A leucine near the C terminus of the target, a PKD domain-containing protein, lies at the center of the site, where strands of a 94-residue minibinder flank it and a helix covers its side chain. All structures and binding effects described here are computed predictions, not laboratory measurements.

Target: MAMITDAFHKTPLAAPQLTMQPPGGKTLVTLPNFFQVSWPDRGVLPGELDTLSAADWFGMNITLKPELNSITYSFGDGSTVGPTLNLGGPYPSGDITKTFDEAGEFQVSADAVYTGWVSIDGSEWIEIPGTVAIAGTPERVSVKTARNSLYLS

Starting binder: EEKIDMTNNFDLLRKLFELIYIKGQPVKLVKVVDDDDDVKFLSASVEDGSLVVKKSSSKSSKITSKTLPFKDEDELESLLYFVFADLIEDDDDQ

Computed backbone of the complex, before any changes:
């Protein structure tokens, strides 16, 4: 089990990618912003089977199955959302939202926690002890103020 | 000429939708971001299933004009959200 736990911790697990609407890294106080996690086209994705080389494992067929345990969203002002399995979505229905109360520069990020399962020579799935934290790349958000005057002709 | 001052940017979006779509009322928006002396102007109306917008600023002679078709209310609300967000871009990114 210790060797399998070590192999899981060394698995290149996919890092979550965070996008915001509005795009372009700029927004306004009082305007709700919508966040969505997607997965890159590299690394081992949640639920993706990863079969290890039998030559490195004494001829045994070792299959790892990473499982997404949670995502935690951080908005750079000390506020967070999560742990959650909610990956968010676009305007207007996305569940992961943030409205900033003050102008400033903020770093936003989504961080994943994985658990894992192992099958040895086609065995039933055995839970691997512990978790693996995978940080997503932070994105910079510039929050600005606005004064608006609306005219009807 | 009726004037409505609004500091809540989400309430403004809902008001834009109400005026140009529900009431069929063309509008002009004057926006000042971060108290900058560069004043942003937007005119907006709904014409024949399209959002018609013109954007300009006090520091440029350029006027950007777009006609953006939409299929339903949800798509129009999305277009307004993104058009509104575009007004916060600096003009000197050229």
């Amino acid at each position: 089990m210790a060797m399998i736990t070590d192999a899981f911790h060394k698995t290149p697990l996919a890092a979550p990618q965070l996008t915001m609407q509005p795009p372009g890294g700029k927004t306004l106080v009082t305007l709700p912003n919508f966040f969505q996690v997607s997965w890159p086209d590299r690394g081992v994705l949640p639920g993706e089977l990863d079969t290890l080389s039998a030559a490195d494992w004494f001829g045994m067929n070792i299959t790892l199955k990473p499982e997404l345990n949670s995502i935690t969203y951080s908005f750079g002002d000390g506020s967070t959302v999560g742990p959650t399995l909610n990956l968010g979505g676009p305007y207007p229905s996305g569940d992961i939202t943030k409205t900033f109360d003050e102008a400033g520069e903020f770093q936003v990020s989504a961080d994943a926690v994985y658990t894992g399962w192992v099958s040895i020579d086609g065995s039933e799935w055995i839970e691997i002890p512990g978790t693996v934290a995978i940080a997503g790349t932070p994105e910079r958000v510039s929050v600005k103020t606005a004064r608006n005057s609306l005219y009807l002709s | 000429e009726e004037k409505i001052d609004m500091t809540n940017n989400f309430d403004l979006l809902r008001k834009l939708f109400e005026l140009i779509y529900i009431k069929g009322q063309p509008v002009k928006l004057v926006k000042v971001v971060d108290d900058d002396d560069d004043v942003k102007f937007l005119s907006a109306s709904v014409e024949d299933g399209s959002l018609v917008v013109k954007k300009s600023s006090s520091k440029s002679s350029k006027i950007t004009s777009k006609t953006l078709p939409f299929k339903d209310e949800d798509e129009l609300e999305s277009l307004l959200y993104f058009v509104f967000a575009d007004l916060i871009e600096d003009d000197d990114d050229q």

Each mutant is built on and compared with the reference, the best binder so far, initially the starting design.

## Mutant 1: K3→R

K3, in the binder's first strand, rests against target Y151. With arginine, the modelled interaction is essentially unchanged. R3 meets the same ring, suggesting that either long, basic side chain fits.

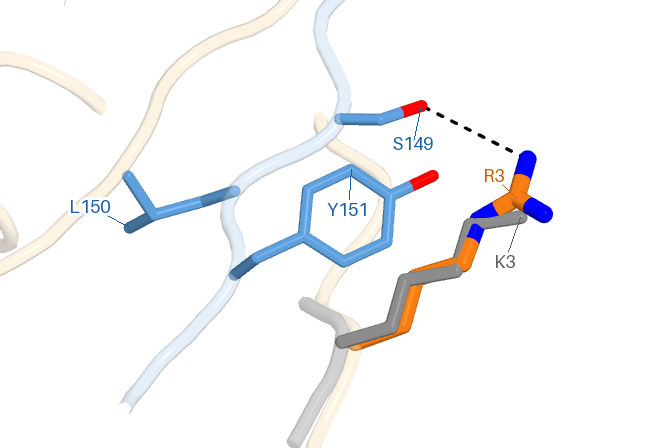
K3→R beside target S149, L150 and Y151, with the old side chain gray, the new one orange and target residues blue. Here and below, any dashes link polar atoms that lie close in one sampled model; some don't hold up in repeat predictions, and the text doesn't count them.

## Mutant 2: I88→L

Binder loop residue I88 lies against target K26, T27 and L28. The mutant matches the reference in silico. Leucine reaches the same residues, so the branching of this side chain seems unimportant.

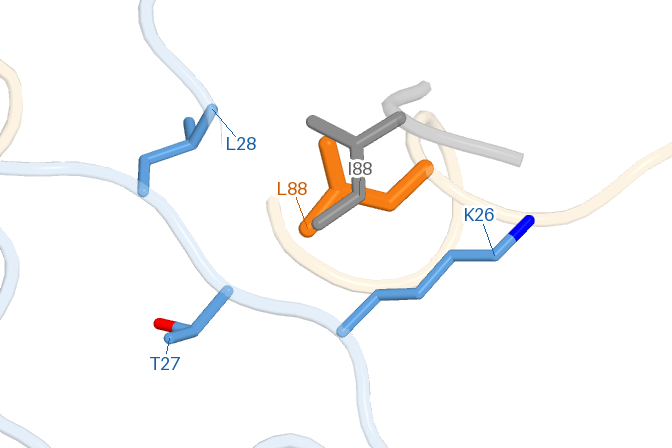
I88→L with target K26, T27 and L28.

## Mutant 3: F10→D and V32→Q

F10, in the binder's first helix, touches target P32, while V32, in its second strand, contacts target R147 and pairs with its backbone. Predicted stability stays about the same. D10 still meets P32, and Q32 keeps the backbone hydrogen bond, which may suffice even though binder D35 loses its salt bridge to R147.

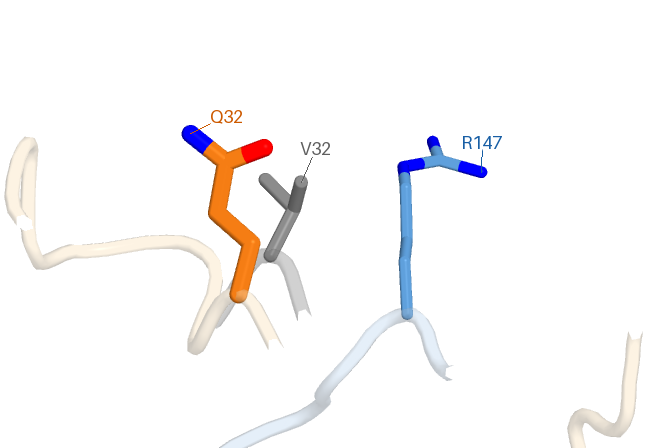
V32→Q beside target R147.

## Mutant 4: D34→E

Binder loop residue D34 contacts target K144 and hydrogen-bonds to T145. The substitution is neutral in silico. Glutamate preserves these contacts, and a new salt bridge from binder D36 to target K26 perhaps offsets the one lost between binder D35 and target R147.

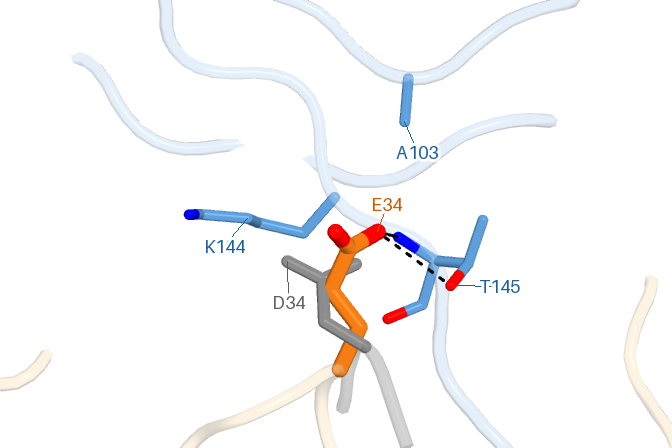
D34→E with target A103, K144 and T145.

## Mutant 5: K3→R and F82→N

Binder K3 touches target Y151, and F82, in the second helix, leans on target Q21. The modelled interaction gets stronger, and this mutant becomes the reference.

R3 stays on Y151, while N82 keeps the Q21 contact and adds a hydrogen bond. Binder D74 and E77 also engage target P92 and Y91, respectively. Because K3→R alone is neutral, F82→N probably drives the gain, an amide being a better polar partner for glutamine than a phenyl ring.

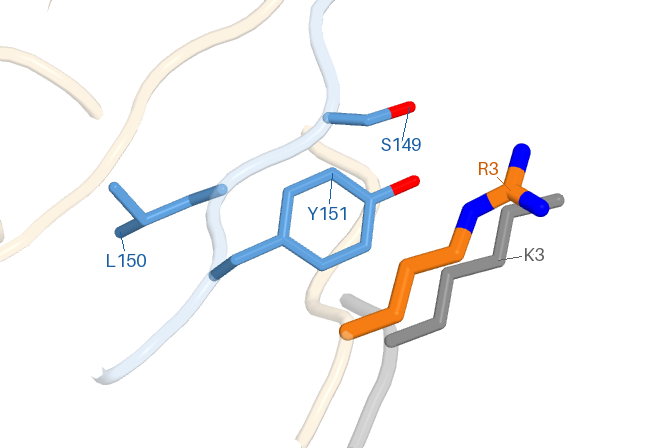
K3→R with target S149, L150 and Y151.

## Mutant 6: K31→Y

K31, in the binder's second strand, lies against target A146 and hydrogen-bonds to N148. Tyrosine is predicted to destabilize the complex. It touches N148 but loses both the bond and the A146 contact, suggesting that a rigid ring cannot follow the path of the flexible lysine.

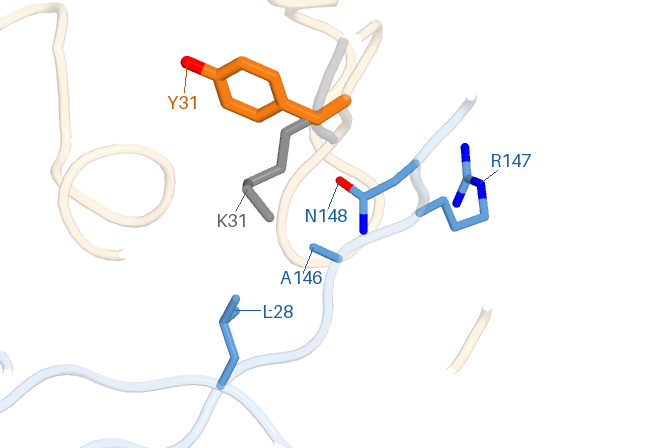
K31→Y among target L28, A146, R147 and N148.

## Mutant 7: E1→P and L13→F

Binder E1 contacts target Y151, and L13, in the first helix, contacts target Y91. The pair underperforms in silico. P1 only grazes target L152, F13 stays on Y91, and binder Y81 loses target F34. The larger ring may disturb nearby packing, but neither substitution is tested alone.

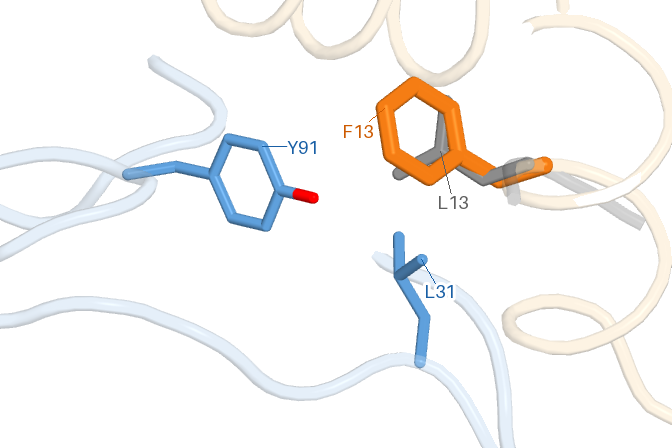
L13→F with target L31 and Y91.

## Mutant 8: E1→F and F84→I

Binder E1 touches target Y151, while F84, in the second helix, covers target L28 and L31. The modelled interaction gets weaker. F1 merely brushes target L152, and I84 hardly reaches L28. Reduced hydrophobic cover is a plausible cause, although the change at position 1 may contribute.

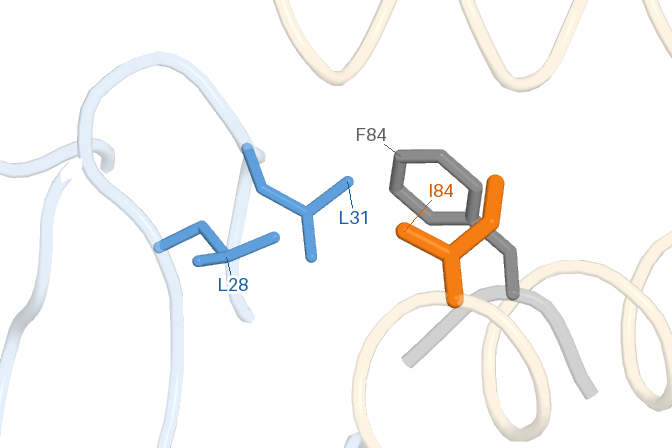
F84→I with target L28 and L31.

## Mutant 9: N9→Q and F10→N

Binder N9 touches target L28 and hydrogen-bonds to V29, T30 and N148, while binder F10 lies against target P32 and Y91. Together, the substitutions are predicted to destabilize the complex.

Q9 keeps the N148 bond but loses its side-chain bonds to V29 and T30. N10 gains a backbone bond to T30 but leaves Y91. Either an overlong amide or the missing aromatic ring could be responsible.

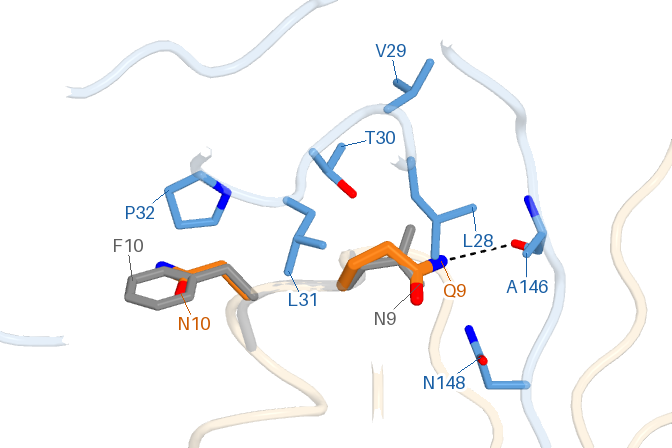
N9→Q and F10→N with target L28 through P32, A146 and N148.

## Mutant 10: E77→K

E77, in the binder's second helix, hydrogen-bonds to target Y91 and contacts both Y91 and P92. The mutant outperforms the reference in silico and replaces it, carrying R3 and N82 forward.

K77 keeps both contacts without the hydrogen bond, and binder I4 gains side-chain contact with target L150. Lysine's long aliphatic stem may suit the tyrosine and proline rings, or its charge may help, but the contacts do not settle this.

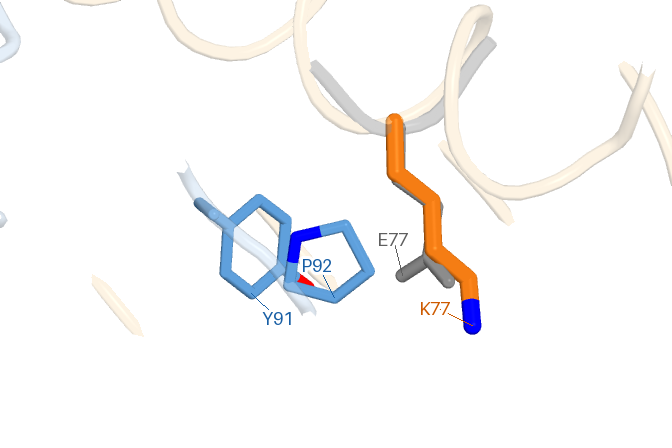
E77→K beside target Y91 and P92.

## Mutant 11: E2→I

Binder E2 rests on target L152 and pairs with its backbone. Isoleucine leaves predicted stability about level. Both interactions persist, as expected if this position works mainly through its backbone.

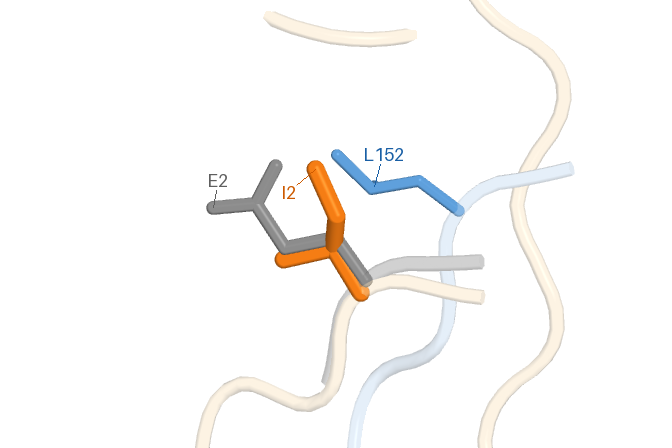
E2→I beside target L152.

## Mutant 12: F10→D and V32→Q

In the current reference, binder F10 touches target Y91 as well as P32, and binder V32 pairs with the backbone of target R147. The mutant underperforms in silico.

D10 gains a backbone bond to target T30 but loses Y91, while Q32 adds a hydrogen bond to R147. The same pair is neutral in the starting design, where F10 has no Y91 contact to lose, which may explain the difference.

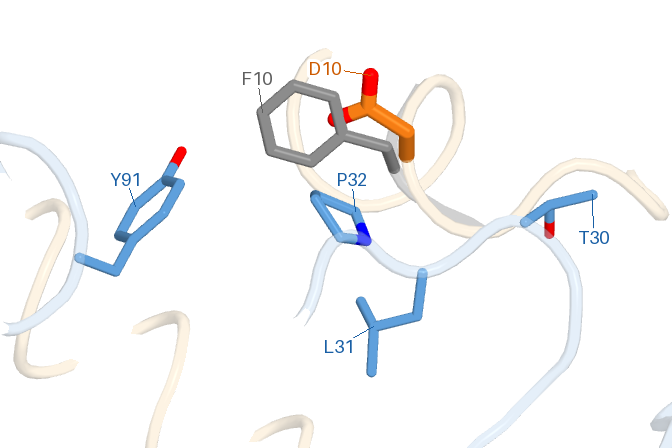
F10→D with target T30, L31, P32 and Y91.

## Mutant 13: F10→D and E89→D

Binder F10 spans target P32 and Y91, whereas binder loop residue E89 has no lasting target contact. The modelled interaction gets weaker. D10 again gives up Y91, and D89 only skims target K26. This recurring loss points toward position 10, although F10→D is never tested alone.

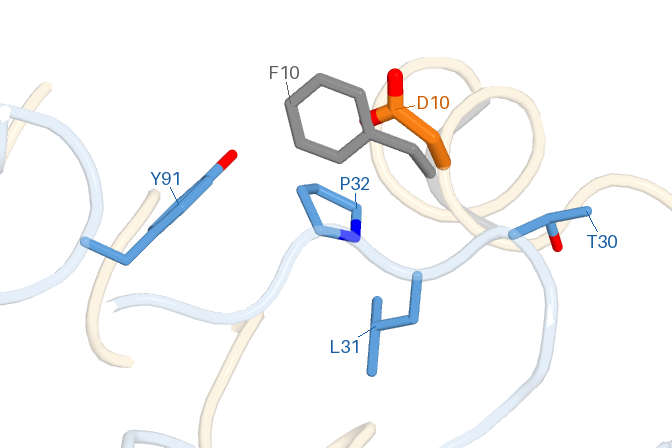
F10→D near target T30, L31, P32 and Y91.

## Mutant 14: D74→N

D74, in the binder's second helix, touches target P92. Asparagine performs comparably in silico. It keeps that contact, so the negative charge appears dispensable.

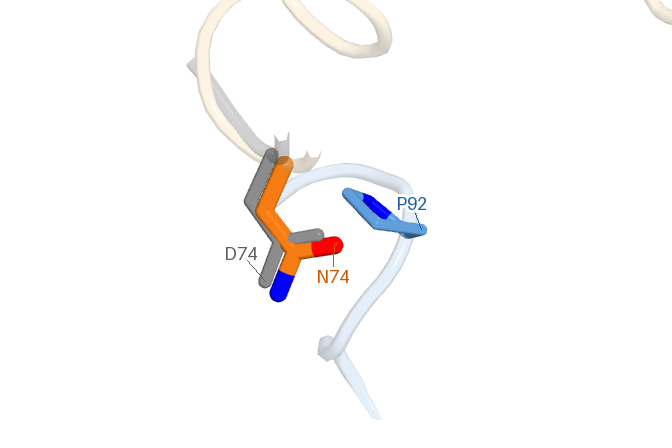
D74→N beside target P92.

## Mutant 15: D35→Q

Binder loop residue D35 makes only glancing contact with target K144. The modelled interaction holds steady. Q35 settles against K144 and hydrogen-bonds to target T145, and binder D36 forms a salt bridge with K144. These additions bring no evident benefit, perhaps because polar groups here are equally well satisfied by water.

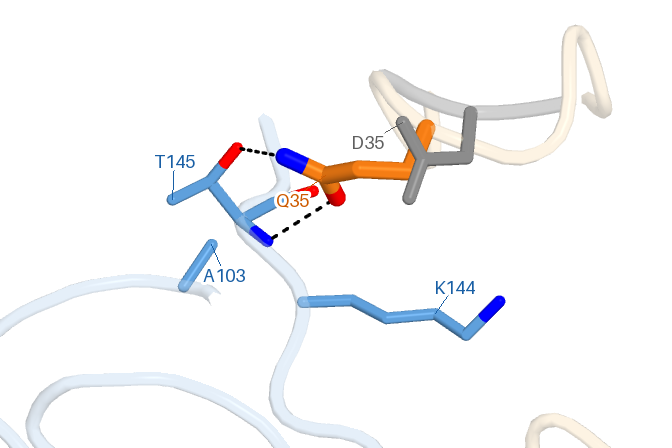
D35→Q with target A103, K144 and T145.

## Mutant 16: L29→S and V32→Q

In the binder's second strand, L29 contacts target N148 and L150, and V32 pairs with target R147. No clear change in stability is predicted. S29 gives up L150 but hydrogen-bonds to N148, and Q32 adds a bond to R147. The polar gains may balance the lost hydrophobic contact.

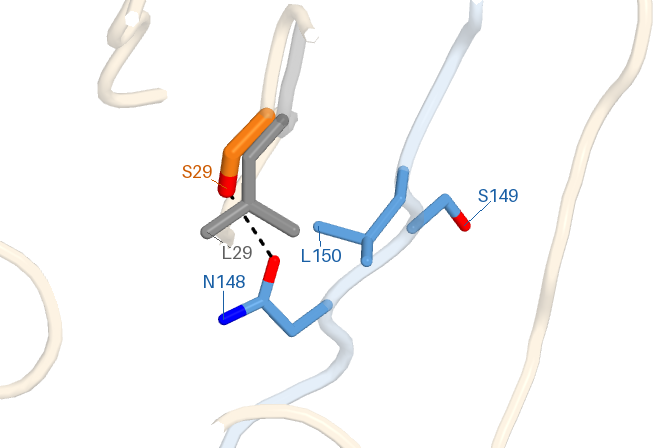
L29→S with target N148, S149 and L150.

## Mutant 17: F10→R and Y81→H

Binder F10 touches target P32 and Y91. Y81, in the binder's second helix, nestles among target Q21, P22, L31, F34 and Y91 and hydrogen-bonds to the backbones of Q21 and P32. The modelled interaction gets far weaker.

R10 loses Y91 despite new bonds to target T30 and T99, and H81 loses F34 and the Q21 bond. Histidine probably fills this pocket less well, but its effect cannot be separated from that of losing F10.

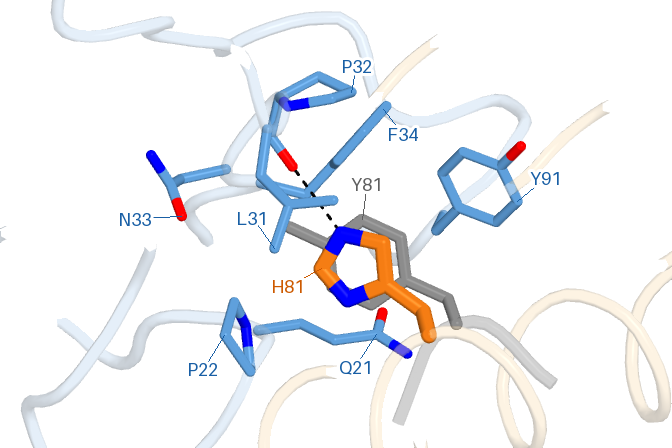
Y81→H among target Q21, P22, L31, P32, N33, F34 and Y91.

## Mutant 18: E1→A and I4→A

Binder E1 now only brushes target Y151 and L152, while binder I4 holds target L150 through backbone and side chain. The mutant is on a par with the reference in silico. A1 remains marginal, A4 has no lasting contact, and binder E2 and R3 also lose interactions. The first strand may therefore contribute less than its contacts suggest.

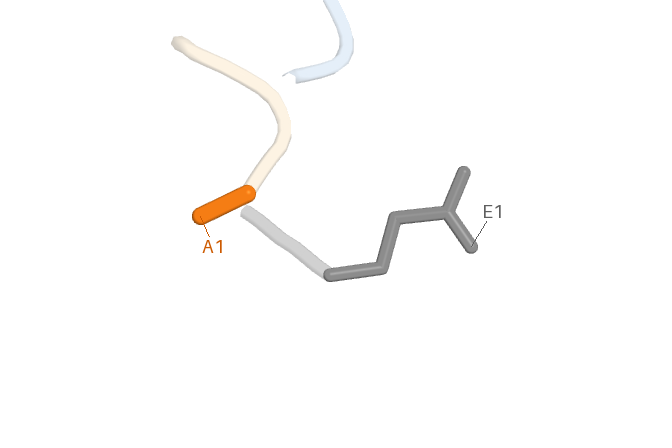
E1→A, with the old binder overlaid on the new pose and no target residue close enough to draw.

## The final design

Mutant 10 is the best design overall. It carries K3→R, E77→K and F82→N, outperforms the starting design in silico by a wide margin, and has a confidently predicted interface.

Final binder: EERIDMTNNFDLLRKLFELIYIKGQPVKLVKVVDDDDDVKFLSASVEDGSLVVKKSSSKSSKITSKTLPFKDEDELKSLLYNVFADLIEDDDDQ

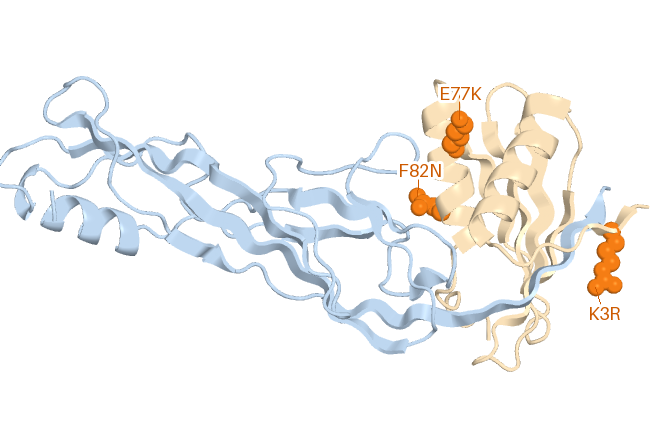
The final complex, with the target pale blue, the binder pale orange and side chains that differ from the start as orange spheres.

## What the predictions favor

The predictions favor a binder that pairs its backbone with target T145 through S153 and covers target L150 with aliphatic side chains, such as binder L12, L16 and V27. On the binder's second helix, they favor a small amide at position 82 for target Q21 and lysine at 77 against target Y91 and P92.

Lysine is preferred to tyrosine at binder position 31, beside target N148. With less certainty, because the evidence comes from paired substitutions, the predictions support keeping the binder's short amide at 9, leucine at 13, phenylalanines at 10 and 84, and pocket-filling tyrosine at 81.

The changes to avoid are those that trade these aromatic contacts for smaller or polar side chains, or break the hydrogen bonds of binder N9 and K31. Extra polar contacts from the binder's acidic loop and the substitutions tried in its first strand offer little predicted gain.